The target is the NIF system FeS cluster assembly NifU N-terminal domain-containing protein from Bacteria candidate phyla.

Target sequence: MNNTLYQEELLEHFKYPRNKKAIANPSFESNLDNPSCGDKVQIQGIITNNVITDLGFSGSGCVISQAAASMLTNHCIGKTVDEVMNLTKDDIFALVGIKLGPTRTKCALLSLQVLQEGLAQQRIKKNT

Starting binder: SEEERAIRRLRSILRNSTVDAALAELIRLGRRFRGNMADYFRVLFAIYTGIDIEESEFRAMVQ

Predicted starting complex, target first:
Amino acid sequence: MNNTLYQEELLEHFKYPRNKKAIANPSFESNLDNPSCGDKVQIQGIITNNVITDLGFSGSGCVISQAAASMLTNHCIGKTVDEVMNLTKDDIFALVGIKLGPTRTKCALLSLQVLQEGLAQQRIKKNT
Amino acid sequence: SEEERAIRRLRSILRNSTVDAALAELIRLGRRFRGNMADYFRVLFAIYTGIDIEESEFRAMVQ
């Protein structure tokens, strides 16, 4: 059996989530539901000079969707908007650290979708 | 806590015993715990075994 402390980090993020909080006066806010299991993720953030300086998430859902939101937001604070927009599904799979079935894969990707949609909408609003 | 002891027990079986023993314990825990804690135990099992049991299949197992 595969057994590493890094693989269990996902479960720590579920039990002790990072950035599960509201952001006062956010630069952007984004919400998505996962229709397959009813997961809901909201992400808010503050962008200063093209850098994400703070992120907060909220919502409800399975262990994977909540842990992934915690891991993703923790990973993305301090990065540029462009760096985060360039994240791929393979980057999320590496961050989560385990192989998941198809249903769980959608749960793991929900927070990336929410974050990238929020950043895309903020970029559109800024340019108009 | 009851949850912390259950986590340690399942992890110990996953580290030190067979997949079949770990599955038996997972099923026992699924009868005791519901919601996100039952989901937690399924994820812990998947981390160690590579076997990601679907929720509906798991619910059928724990009947």

All structures and binding outcomes here are computed predictions, not measurements.

Q: Round 1 makes the substitution R59→Q in the binder's helix 4. How does it compare with the starting design?

A: It is predicted to strengthen binding and becomes the reference, the best design so far. Neither side chain touches the target steadily, so contacts do not explain the gain.

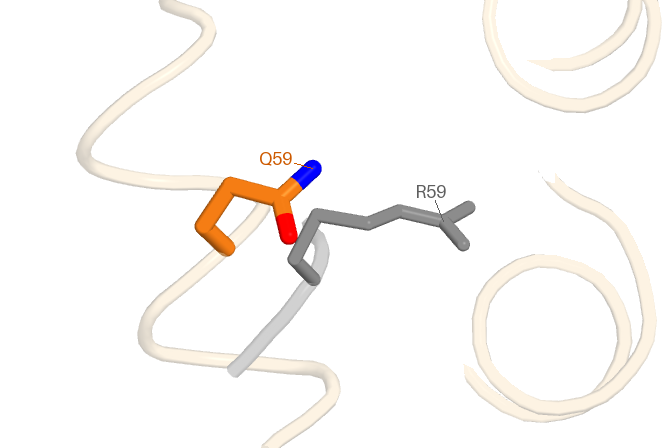
R59→Q, with the old side chain gray and the new one orange; target residues, blue in close-ups, are too distant to appear. Here and below, any dashes link polar atoms that lie close in one sampled model; the text goes by what most predictions agree on, which may be fewer bonds.

Q: Round 2 adds R11→Q/E54→D, in helix 1 and a loop. What follows?

A: Predicted affinity falls sharply, and the reference stays. Binder R11 packs and forms a salt bridge with target E8, while binder E54 hydrogen-bonds to target T103. The variant cannot be placed reliably. Losing the charge or shortening the acid could each be responsible.

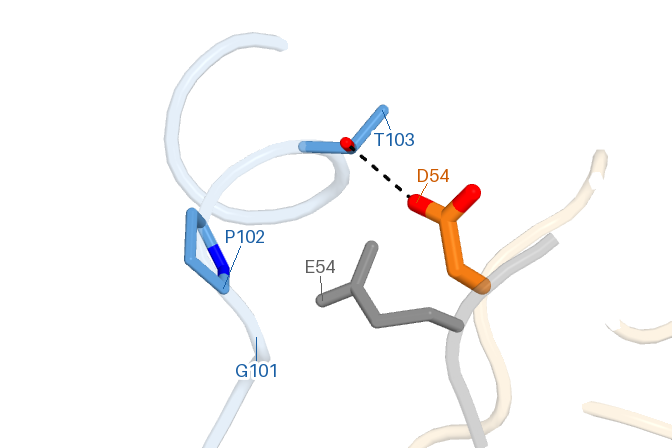
E54→D beside target G101, P102 and T103.

Q: How does R11→L/Y40→E fare in round 3?

A: The pair is expected to reduce affinity greatly and is dropped. No dependable bound structure emerges. Leucine cannot form a salt bridge with target E8, and glutamate replaces a helix 3 ring that lies against target L11 and F14. Charge probably suits that oily surface poorly, though neither substitution is isolated.

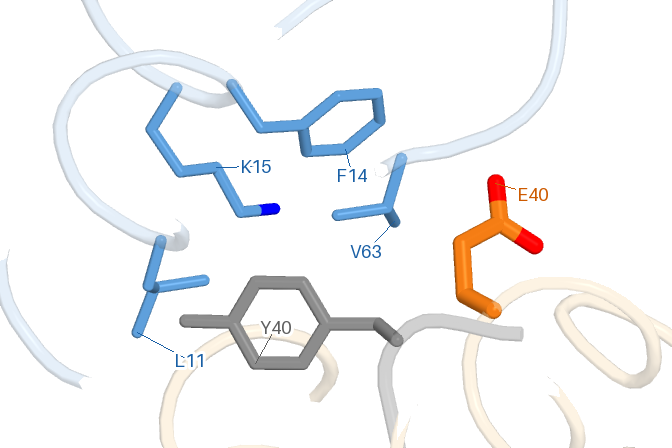
Y40→E near target L11, F14, K15 and V63.

Q: Round 4 tries D39→Q/Y48→F, both in helix 3. What happens?

A: Binding is predicted to weaken severely, so neither is kept. Binder D39 packs against target V63, hydrogen-bonds to its backbone and pairs with target R104. Binder Y48 touches target Q7 and E8, hydrogen-bonding to the latter. The variant's placement is uncertain, and either the missing charge or the missing hydroxyl may matter.

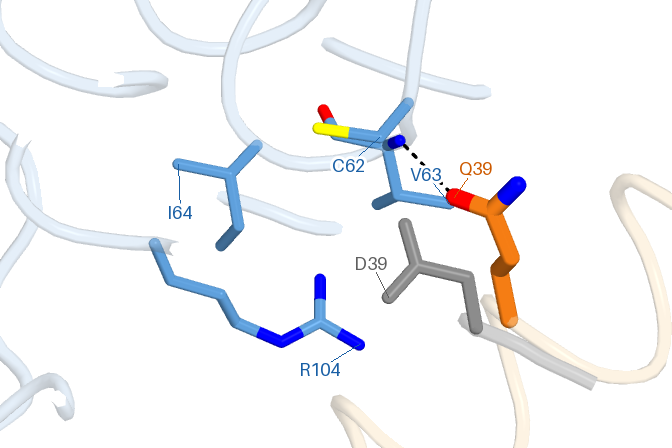
D39→Q near target C62, V63, I64 and R104.

Q: What does I47→F, in helix 3, do in round 5?

A: Predicted affinity drops steeply, leaving the reference in place. The isoleucine nestles among target Q7, E8, L11 and I98, whereas the phenylalanine variant finds no convincing fit. Both side chains are hydrophobic, which suggests that size or shape is the problem.

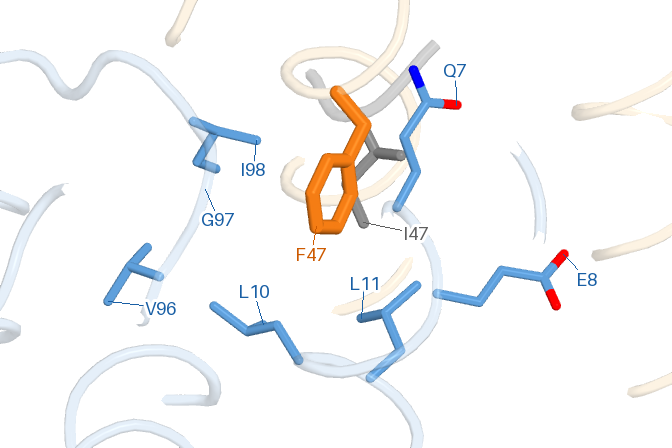
I47→F among target Q7, E8, L11 and I98.

Q: Round 6 lengthens a loop acid with D52→E. What is the effect?

A: It is expected to reduce affinity markedly and is discarded. Glutamate retains the hydrogen bond to the target's G101 backbone and the salt bridge with R104, but loses packing against L100. Binder E3 also gains a salt bridge with target K15. These changes hardly explain so large a loss; perhaps the extra carbon strains the loop.

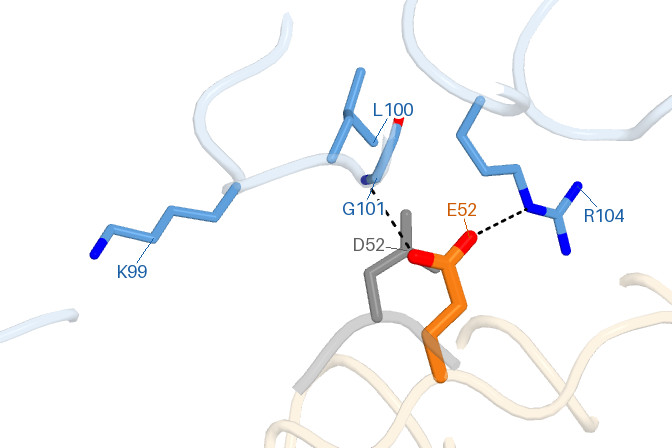
D52→E beside target L100, G101 and R104.

Q: Round 7 combines N36→S/I47→W in helix 3. How does that go?

A: The combination is predicted to weaken binding greatly and is set aside. Binder N36 rests on target F14, and I47 fills the site by target L11 and I98. The variant has no trustworthy binding position. A bulky tryptophan would echo round 5, but the shorter serine may contribute.

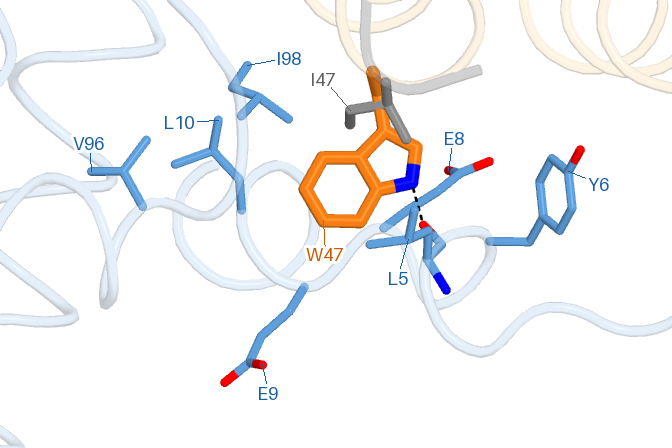
I47→W near target E8, L10, V96 and I98.

Q: What comes of the loop substitution E54→A in round 8?

A: Predicted affinity falls a long way, and E54 stays. Alanine cannot make the glutamate's hydrogen bond to target T103, and binder D52 loses its contact with target L100. The glutamate may therefore help hold the whole loop against the target.

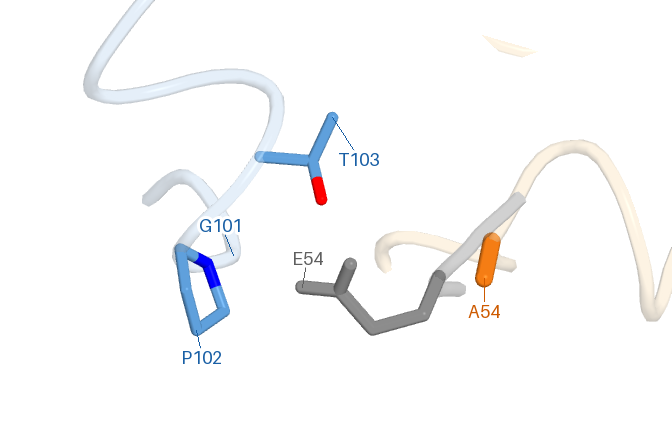
E54→A beside target G101, P102 and T103.

Q: Round 9 places I7→D/R11→K in helix 1. What results?

A: This is expected to reduce affinity, and the reference stands. Binder I7 only grazes target K15, and aspartate makes no lasting contact. Lysine keeps the salt bridge to target E8 but lacks arginine's packing, while binder R15 gains a bridge to E8. The cost could come from either substitution.

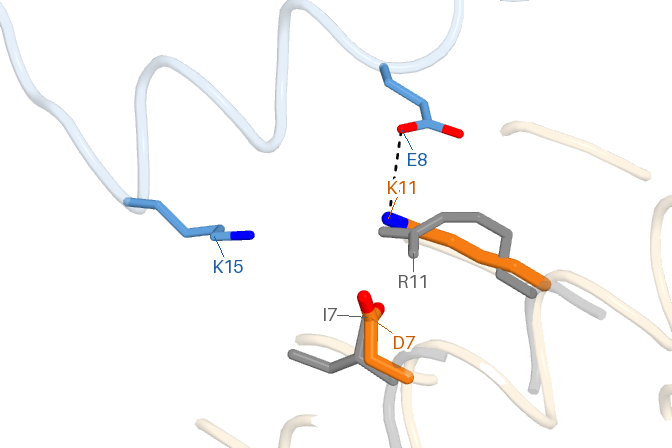
I7→D/R11→K with target E8 and K15.

Q: Round 10 brings R34→S/M37→P, in a loop and early helix 3. How does it compare?

A: Predicted affinity rises, and both substitutions join the reference. Neither position contacts the target steadily, before or after. Farther away, binder E54 gains packing against target P102 and a hydrogen bond to the T103 backbone. Serine and proline often suit the beginning of a helix, so the benefit may be structural, but their shares are unknown.

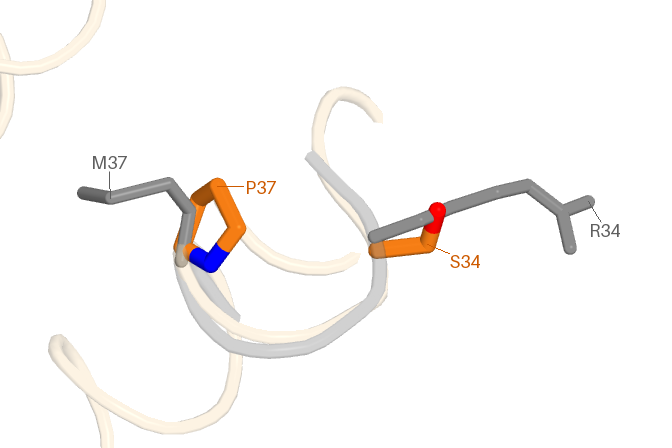
R34→S/M37→P, with no target residue close enough to draw.

Q: What does A46→L, in helix 3, do in round 11?

A: It is expected to enhance affinity and is carried forward. Alanine scarcely reaches target I98, while leucine packs against it, plausibly burying more hydrophobic surface. Binder D52 gains packing with target G101. The gain comes despite lost packing between binder R42, D52 and E54 and target R104, L100 and P102, respectively.

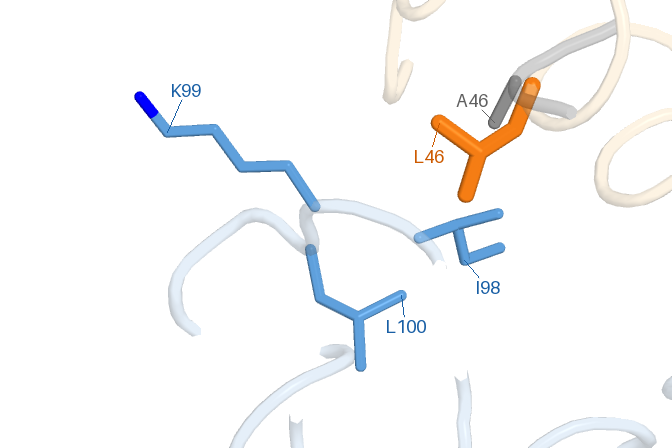
A46→L beside target I98, K99 and L100.

Q: Round 12 tests Y40→F/L44→S in helix 3. What is the outcome?

A: Binding is predicted to weaken sharply, and the pair is dropped. Binder Y40 covers target L11 and F14, and binder L44 lies against target E8 and L11. The variant yields no reliable complex. Small, polar serine is the more drastic change, but tyrosine's lost hydroxyl cannot be ruled out.

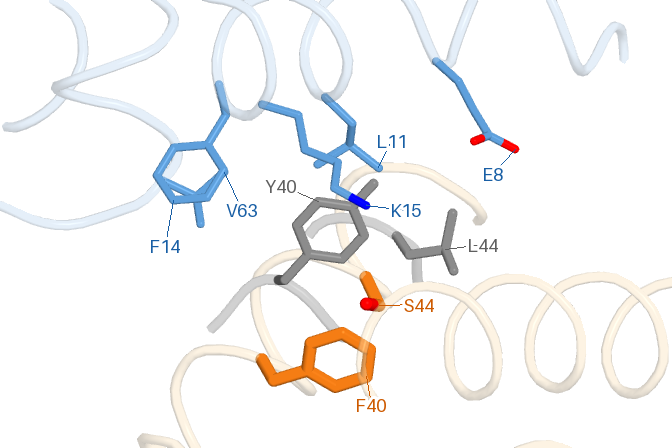
Y40→F/L44→S laid onto the earlier design's pose, near target E8, L11 and F14.

Q: How does T49→R, also in helix 3, fare in round 13?

A: Predicted affinity falls heavily, so threonine remains. Neither residue holds a steady target contact, although binder L44 loses its packing against target E8. Arginine may disturb the binder's own packing, but the contacts leave the size of the loss unexplained.

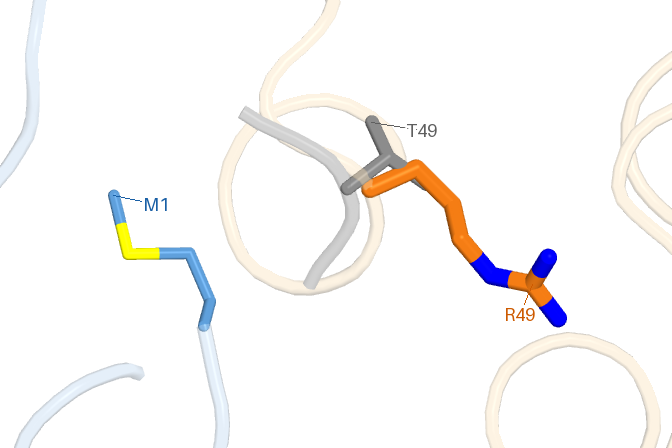
T49→R near target M1.

Q: Round 14 makes L46→E. What follows?

A: The substitution is expected to reduce affinity drastically and is rejected. Leucine sits against target I98, and with glutamate the binder cannot be positioned confidently. Together with round 11, this suggests that the site rewards hydrophobic contact and tolerates a carboxylate poorly.

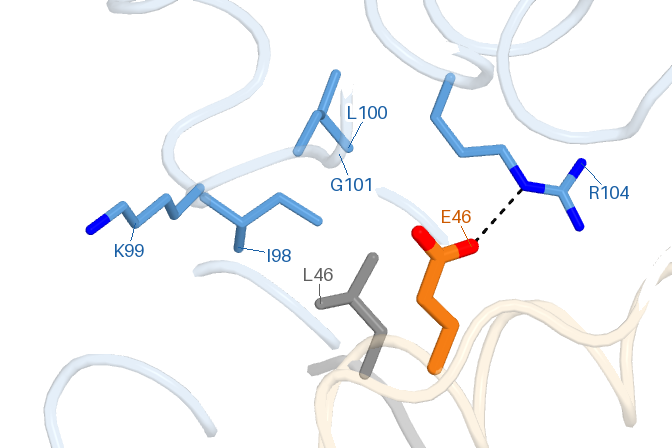
L46→E near target I98, K99, L100 and R104.

Q: What happens with I47→A in round 15?

A: It is predicted to weaken binding, and isoleucine is retained. Packing against target Q7, L11 and I98 dwindles to light touches on Q7 and I98, though binder Y40 gains contact with target V63. Alanine seems to underfill a site that the aromatic rings probably overfill.

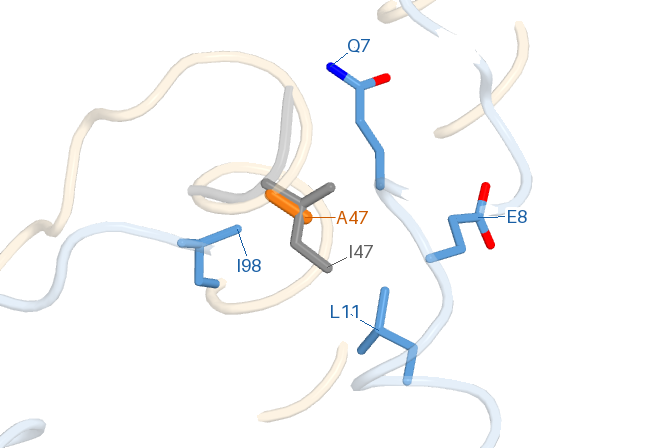
I47→A among target Q7, E8, L11 and I98.

Q: Round 16 introduces Y48→R. How does it compare?

A: Predicted affinity falls, and the reference is unchanged. Tyrosine's hydrogen bond and packing with target E8 give way to a salt bridge, and binder R11 loses its own packing there. Since R11 already pairs with E8, another positive charge may be worth less than the ring.

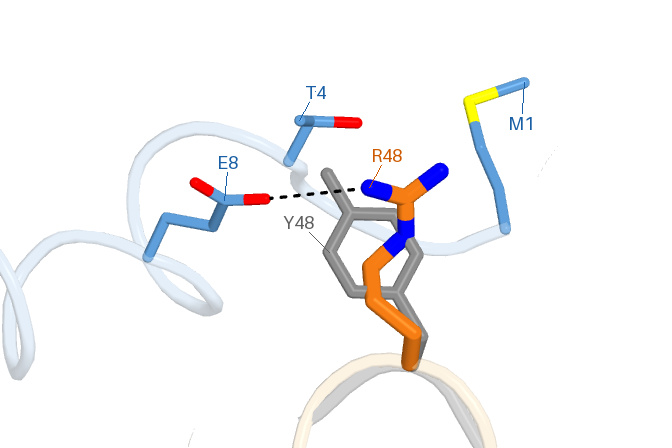
Y48→R near target M1, T4 and E8.

The best design overall is the round 11 reference, carrying R34→S/M37→P/A46→L/R59→Q. Its interface is confidently modelled, and it is predicted to bind far more strongly than the start.

Final binder: SEEERAIRRLRSILRNSTVDAALAELIRLGRRFSGNPADYFRVLFLIYTGIDIEESEFQAMVQ

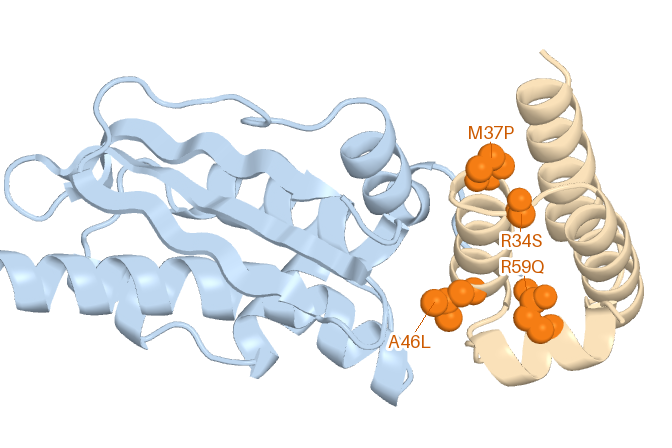
The final complex, with the target pale blue, the binder pale orange and side chains that differ from the start as orange spheres.

The predictions favor a hydrophobic face on binder helix 3. Y40 covers target L11 and F14, V43 meets L11, V63 and I64, and L44 also lies on L11. Beside target I98, leucine is favored at binder position 46 and medium-sized isoleucine at 47.

Polar contacts surround this face. Target E8 takes a salt bridge from binder R11 and a hydrogen bond from Y48. Target R104 pairs with binder D39 and D52, which also hydrogen-bond to the target backbone at V63 and G101, while binder E54 reaches target T103. Support for R11, D39, Y40 and L44 comes only from contacts and paired substitutions, and V43 is untested.

In the binder, the predictions argue against an acid at 46, a ring or alanine at 47, arginine at 48 or 49, a longer acid at 52 and alanine at 54. They also favor attention to residues outside the interface, where Q59 and the S34/P37 pair help without touching the target.